The target is an antibiotic biosynthesis monooxygenase from a Gammaproteobacteria bacterium, with the sequence: MAVVLTGYIKVSRSERRVIQQHLAQHIQNTRQEAGCLAFEVNQSAEDDCVFTVFECFKDQAAFESHQARVKVSLWGEISRNAERVYSIETRDAATSVKAL

The starting binder is a nanobody of 119 residues, with the sequence: EVQLLESGGGLVQPGGSLRLSCAASGRTGNIFRMAWFRQAPGKERELVSEISREGRIDYADSVKGRFTISRDNSKNTLYLQMNSLKPEDTAVYYCNAGVSFDGTRYSYWGQGTLVTVSS

Predicted complex (target, then binder):
Amino acid sequence: MAVVLTGYIKVSRSERRVIQQHLAQHIQNTRQEAGCLAFEVNQSAEDDCVFTVFECFKDQAAFESHQARVKVSLWGEISRNAERVYSIETRDAATSVKAL
Amino acid sequence: EVQLLESGGGLVQPGGSLRLSCAASGRTGNIFRMAWFRQAPGKERELVSEISREGRIDYADSVKGRFTISRDNSKNTLYLQMNSLKPEDTAVYYCNAGVSFDGTRYSYWGQGTLVTVSS
């Protein structure tokens, strides 16, 4: 069962630039993880303190490995005070994950 | 993590009844709210009913008086009793749980169960 996460993080205005500076590396590190099928983070055009998130992992184990890595990563430390609002769904692996 | 598994959907005639169940498993102690949503083909997913940890219940206007949400805490199971069903109730019904953990708000979704109301 693939795991799909959508949502956003919101950071303080003072943290915005540090978040932007480290975002590309966080994306690269995540996309290199085994079982990461998609990982997208975009700054909102409506509020530059908000970053929308879309993630897809091949199964629950891959998703949990990602969360564990992030928790102890540099990204995890610099973003530890961010407000996080996530929606999590599971999908049958036989359906098209990219159509999400 | 919270996993949600819906059951009880099916084909029913107008005026009929169905009871949906949603079994929650995993770290259920941090659930602050459970809810039923539905999505008809070509439409946005909409809230049907919700129940908070404190027992506060709310219904969409379109289902008031016909649908009853309830929860069995000993089984970590959410129910939706649907009576007087109408063709417009046809949808995939989704269980949803709101969880707060470690500074993050999570919204977990089940895979859904199909309800078809047709003569």

The site centers on a target strand running from E83 to R91, with a loop just before it and a helix nearby. Residues are numbered sequentially along each chain, without an antibody numbering scheme. Every structure and outcome here is computed, and nothing has been measured.

The binder's CDR3 lies along this strand, pairing backbone to backbone as in a β-sheet. Binder R105 hydrogen bonds in this way with target R84 and Y86, S107 with Y86 and I88, and the framework residue W109 with I88. Among the binder's side chains, T104, Y106 and Y108 rest against the stretch of target R84, Y86 and I88, while W109 hydrogen bonds to S87. Elsewhere in the framework, R45 forms a salt bridge with target E89, and E1 sits near the like charge of target E64. Each mutant is made from, and compared with, the working design, the best one found up to that point.

The first mutant changes Y to K at position 106 in CDR3, and the result is a large predicted loss. The tyrosine lies against target Y86 and I88, offering a broad ring to an aromatic and an aliphatic neighbor. With lysine, the binder cannot be placed reliably, so the new contacts are unknown. A flexible, charged side chain is probably a poor cover for this largely nonpolar patch.

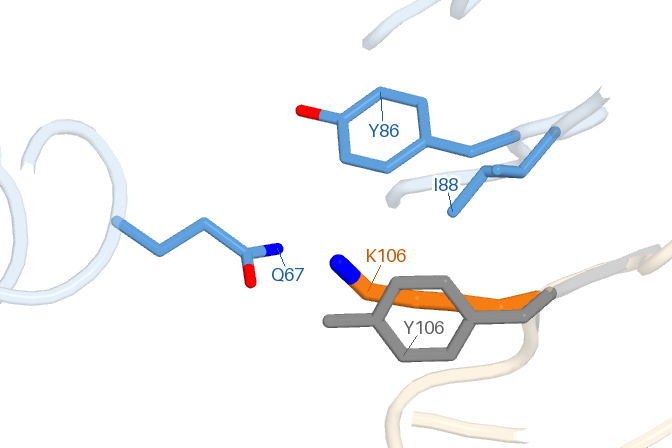
Y to K at binder position 106, overlaid on the earlier pose near target Y86 and I88, with the old side chain gray, the new one orange and target residues blue. Throughout, dashed lines are the polar contacts of just the one model drawn; some don't hold up in repeat predictions, and the text doesn't count them.

Changing R to L at position 105 together with S to R at position 107 gives a predicted loss. Both original residues pair with the target's backbone, and S107 also touches target S87. Leucine and arginine could in principle make the same backbone bonds, which suggests that side chains matter here too. The mutant has no dependable pose, however, and the two effects cannot be separated.

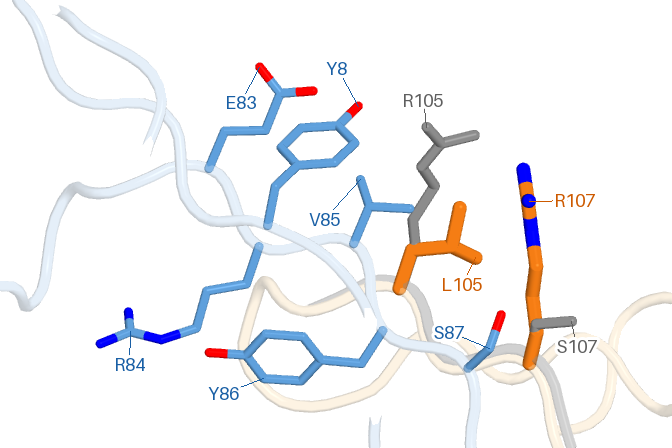
R to L at position 105 and S to R at position 107, beside target E83 through S87.

A large predicted loss follows from T to E at position 104. Threonine sits against target R84 and Y86. Glutamate might seem a natural partner for the arginine, but no trustworthy pose emerges to show such a pairing. A short, β-branched residue favors strand geometry, and that may be worth more here than a possible salt bridge.

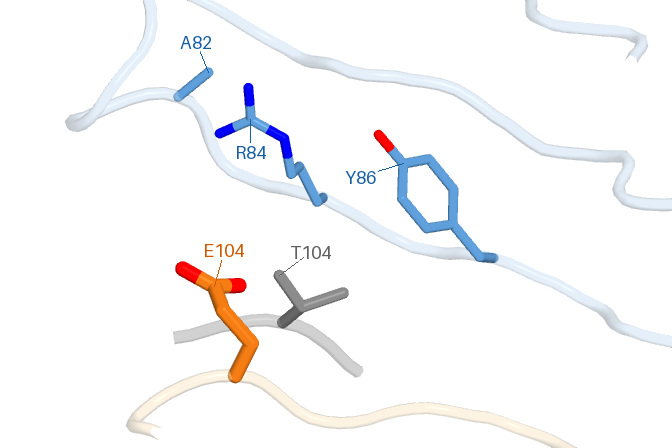
T to E at position 104, overlaid on the earlier pose near target R84 and Y86.

The next mutant combines T to I at position 104 with R to E at position 105, for a predicted loss. Isoleucine keeps the branching of the threonine that contacts target R84 and Y86, but lacks its hydroxyl. Glutamate reverses the charge at a strand-pairing position near the acidic target E83. Either could be responsible, and the modelled placement is too uncertain to tell.

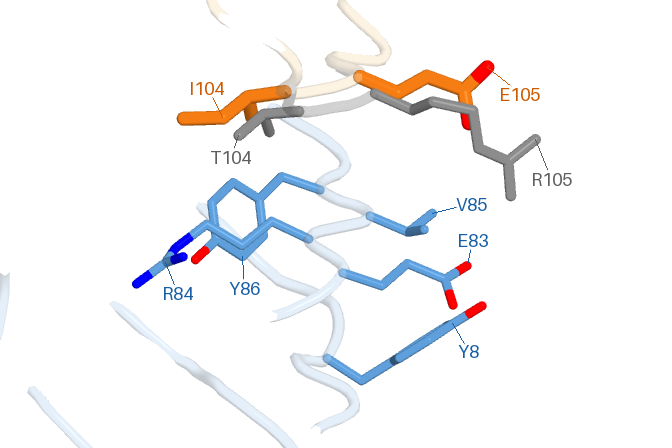
T to I at position 104 and R to E at position 105, with target E83, R84 and Y86.

With D to N at position 102 and Y to F at position 106, the outcome is a predicted loss. Binder D102 only grazes target K71, whereas Y106 is seated on Y86 and I88. The substitutions are conservative, removing a charge and a hydroxyl respectively, yet the pose is unresolved. An aromatic ring at 106 does not by itself guarantee the fit, though the change at 102 may contribute.

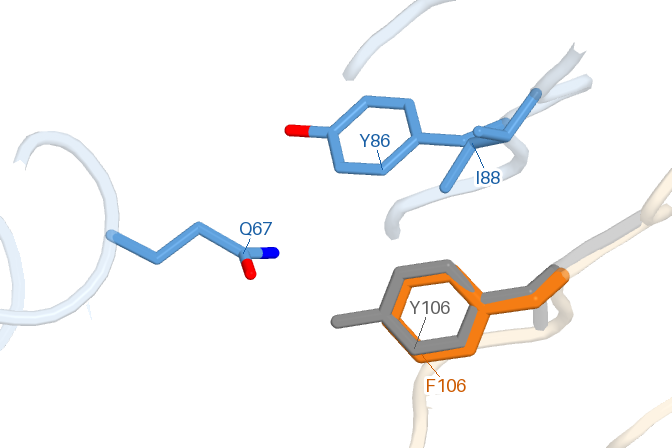
Y to F at position 106, near target Q67, Y86 and I88.

Replacing G with T at position 103 yields a predicted gain. The glycine makes only glancing contact with target R84. Threonine pairs its backbone with that of R84 and uses its side chain to hydrogen bond to the backbone of target A82, extending the interface toward the loop. It plausibly helps both by restraining a flexible part of CDR3 and by supplying a well-placed hydroxyl. This mutant becomes the working design.

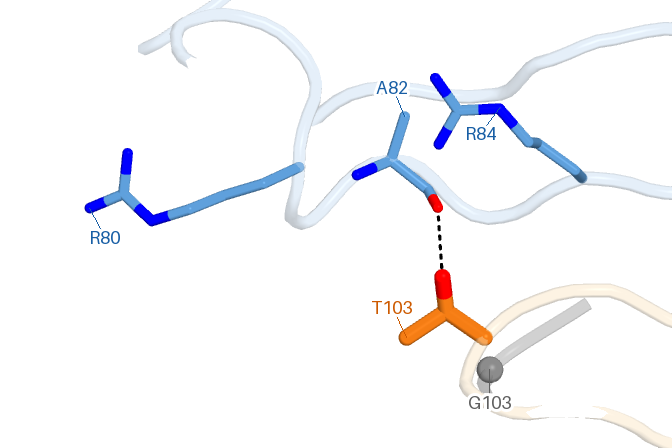
G to T at position 103, with target R80, A82 and R84.

Substituting S to L at position 100 and D to W at position 102 brings a large predicted loss. Neither original residue has a lasting contact with the target in the working design, and the mutant cannot be positioned with confidence. The contacts therefore offer no explanation. Two bulkier residues might alter the shape of CDR3, but neither can be singled out.

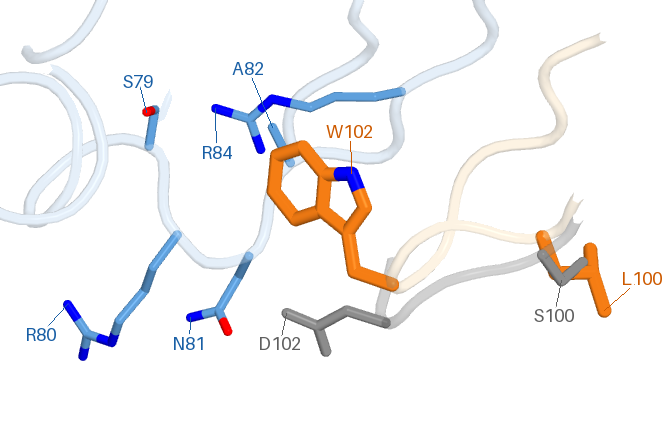
S to L at position 100 and D to W at position 102, overlaid on the earlier pose near target R80, N81 and A82.

The pairing of T to I at position 103 with Y to F at position 108 comes out as a large predicted loss. Each substitution removes a hydroxyl. Isoleucine cannot reproduce the side-chain bond from T103 to target A82, while phenylalanine keeps the ring that lies on target I88. The missing bond is a reasonable suspect, although the pose is uncertain and the change at 108 is not excluded.

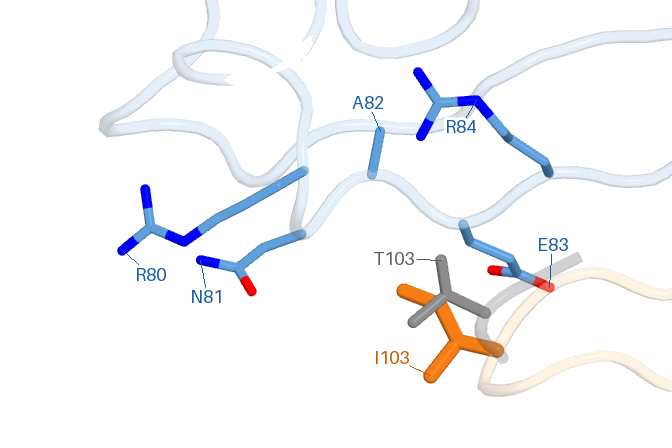
T to I at position 103, beside target R80 through R84.

For T to D at position 103 with R to W at position 105, the predicted loss is large. In the working design, T103 bonds to the backbone of target A82, and R105 now forms a salt bridge with target E83. Aspartate normally cannot donate a side-chain hydrogen bond, and tryptophan cannot form a salt bridge. No reliable pose shows the consequences, but making the binder more negative near E83 may also hurt.

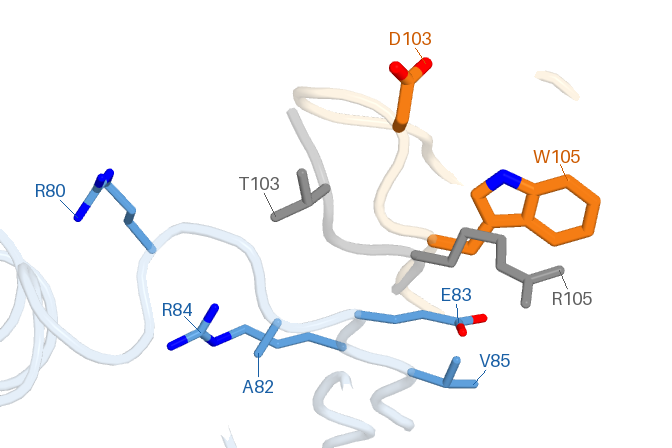
T to D at position 103 and R to W at position 105, overlaid on the earlier pose near target A82, E83 and R84.

A mutant carrying T to Y at position 103 and S to N at position 107 shows a large predicted loss. Both original residues have small side chains and pair with the target strand, at R84 and at Y86 and I88 respectively. Tyrosine holds its hydroxyl much farther out than threonine, and asparagine is generally a poor strand former. These remain possible causes only, since the binder's position is poorly defined.

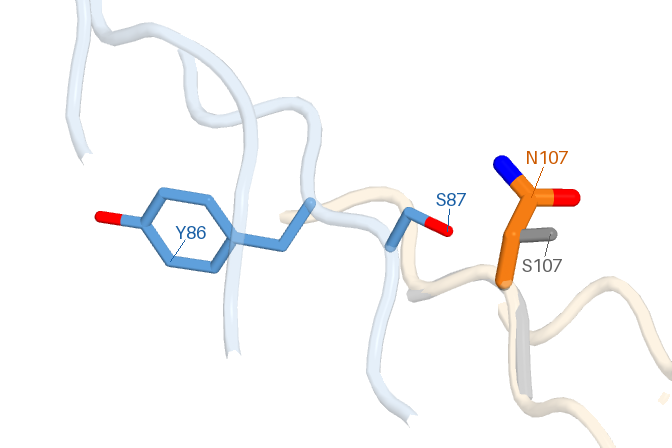
S to N at position 107, with target Y86 and S87.

Changing V to I at position 99 and S to Y at position 107 produces a predicted gain. Position 99 has no persistent target contact with either residue. At 107, tyrosine preserves the backbone bonds to target Y86 and I88, and its ring lies against V85, where serine had touched S87. Covering this nonpolar side chain is the likelier source of the gain, though an indirect effect of I99 is possible. Both substitutions enter the working design.

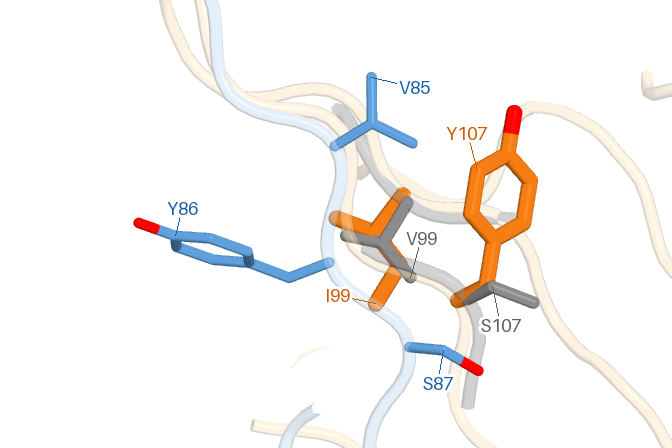
V to I at position 99 and S to Y at position 107, with target V85, Y86 and S87.

Together, R to S at position 105 and Y to Q at position 108 cause a large predicted loss. Serine retains the backbone bonds to target R84 and Y86 but gives up the salt bridge with E83. Glutamine still touches target I88, with a smaller and more polar surface than tyrosine offers. Backbone pairing thus appears insufficient on its own, although the share due to each side chain is unknown.

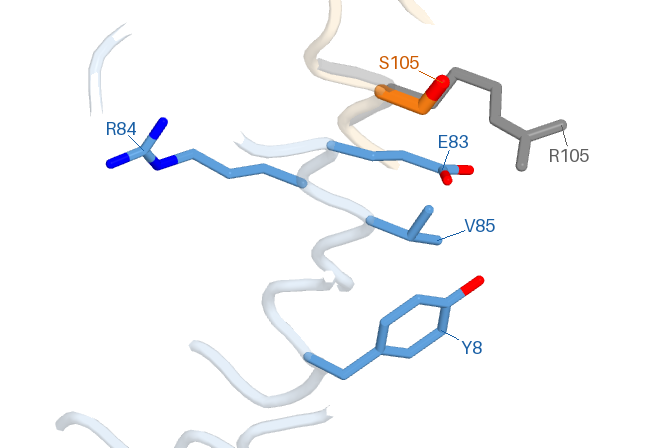
R to S at position 105, near target E83, R84 and V85.

On its own, T to Y at position 103 is a predicted loss. The backbone pairing with target R84 survives, but the hydrogen bond to the backbone of A82 disappears. Because nothing else is substituted, this is good evidence that the position favors a hydroxyl held close to the main chain.

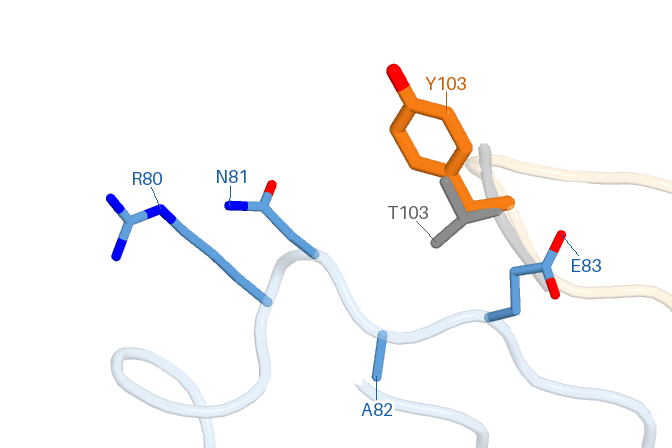
T to Y at position 103, beside target R80 through E83.

Exchanging Y for R at position 106 leads to a large predicted loss. The ring that covers target Y86 and I88 is gone, and no credible pose takes shape. Arginine can stack on aromatic rings, yet it fares as poorly as lysine did, which supports the inference that this patch disfavors a long, positively charged side chain.

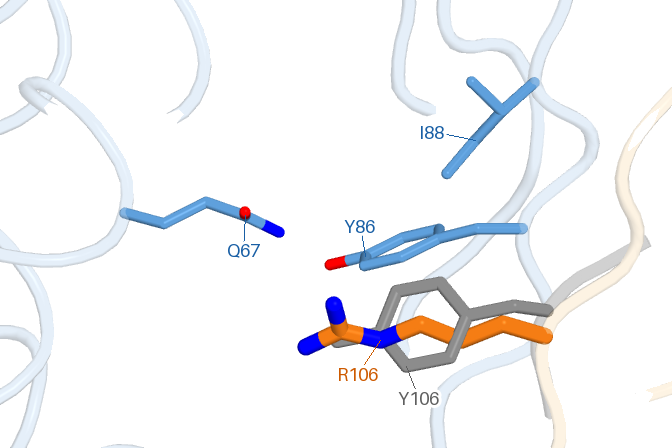
Y to R at position 106, overlaid on the earlier pose near target Y86 and I88.

Reverting T to G at position 103 while changing R to K at position 105 registers a predicted loss. Glycine keeps neither the bond to target A82 nor the pairing with R84. Lysine maintains the backbone bonds at 105 but, despite its charge, makes no salt bridge with target E83. Farther along, binder Q111 loses a hydrogen bond to target T90. The earlier gain from threonine suggests that the reversion accounts for at least part of this outcome.

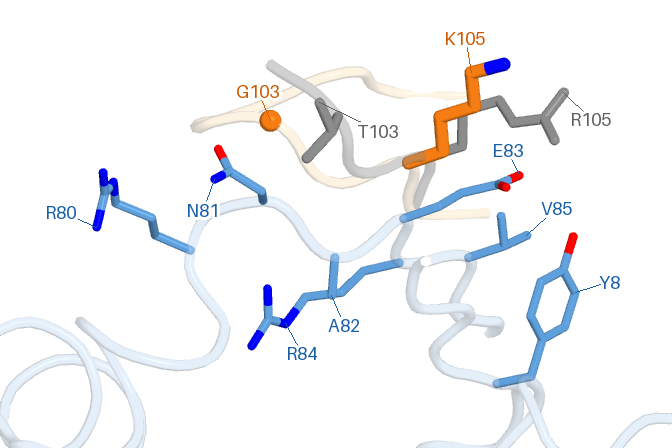
T to G at position 103 and R to K at position 105, with target A82, E83 and R84.

Combining N to S at position 30 in CDR1 with D to W at position 102 gives a predicted gain, and both substitutions are kept. Position 30 has no stable target contact before or after. Where D102 also had none, tryptophan hydrogen bonds to target N81 and the backbone of R80. Binder Q111 gains a bond to the backbone of target T90, while R105 loses its salt bridge with E83. The new loop contacts probably help, though S30 may contribute indirectly. W102 also appeared in the unfavorable mutant with L100, before I99 and Y107 were present, so its value may depend on its neighbors.

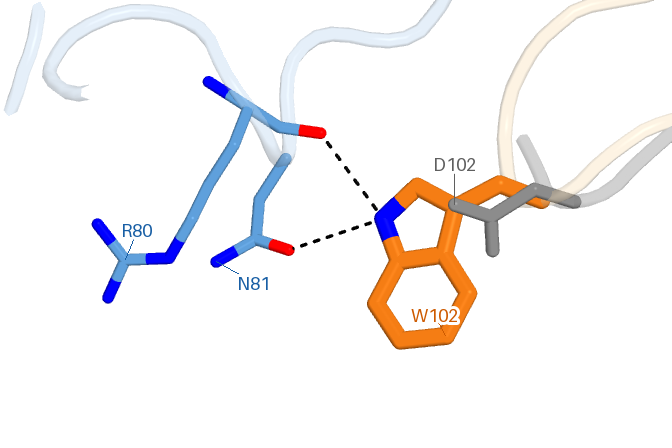
D to W at position 102, with target R80 and N81.

The best design overall carries S30, I99, W102, T103 and Y107. It represents a large predicted gain over the start, and its modelled interface is moderately confident. Its sequence is: EVQLLESGGGLVQPGGSLRLSCAASGRTGSIFRMAWFRQAPGKERELVSEISREGRIDYADSVKGRFTISRDNSKNTLYLQMNSLKPEDTAVYYCNAGISFWTTRYYYWGQGTLVTVSS

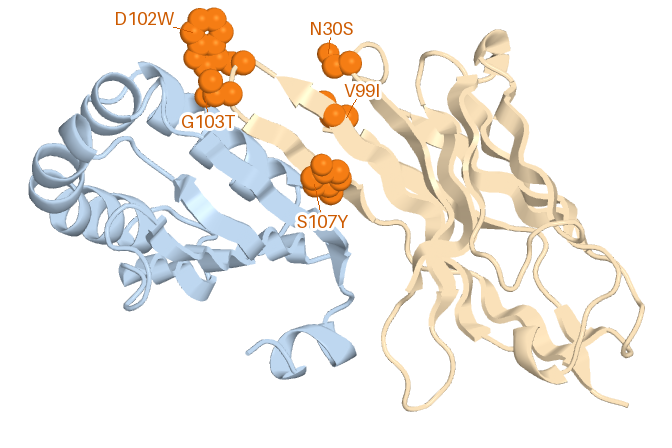
The whole final complex, with the target pale blue, the binder pale orange and the side chains that differ from the start as orange spheres.

For this target, the predictions favor a binder that lays a strand along target R84 to I88, pairing through binder positions 103, 105, 107 and 109. They favor threonine at 103, where a short hydroxyl reaches the backbone of target A82, and threonine at 104, against R84 and Y86. Tyrosine at 106 covers target Y86 and I88. Tyrosines at 107 and 108 cover V85 and I88, though these positions were only changed alongside others. Arginine remains the preferred residue at 105, but its salt bridge with target E83 appears dispensable. At the ends of the interface, binder W102 can reach target R80 and N81 in a suitable context, while W109 and Q111 bond to S87 and T90.

The clearest things the predictions disfavor are lysine or arginine at 106, glutamate at 104, and glycine or tyrosine at 103. Broadly, they favor preserving the backbone pairing, covering the target strand's nonpolar side chains with aromatic rings, and placing hydrogen-bonding groups at either end.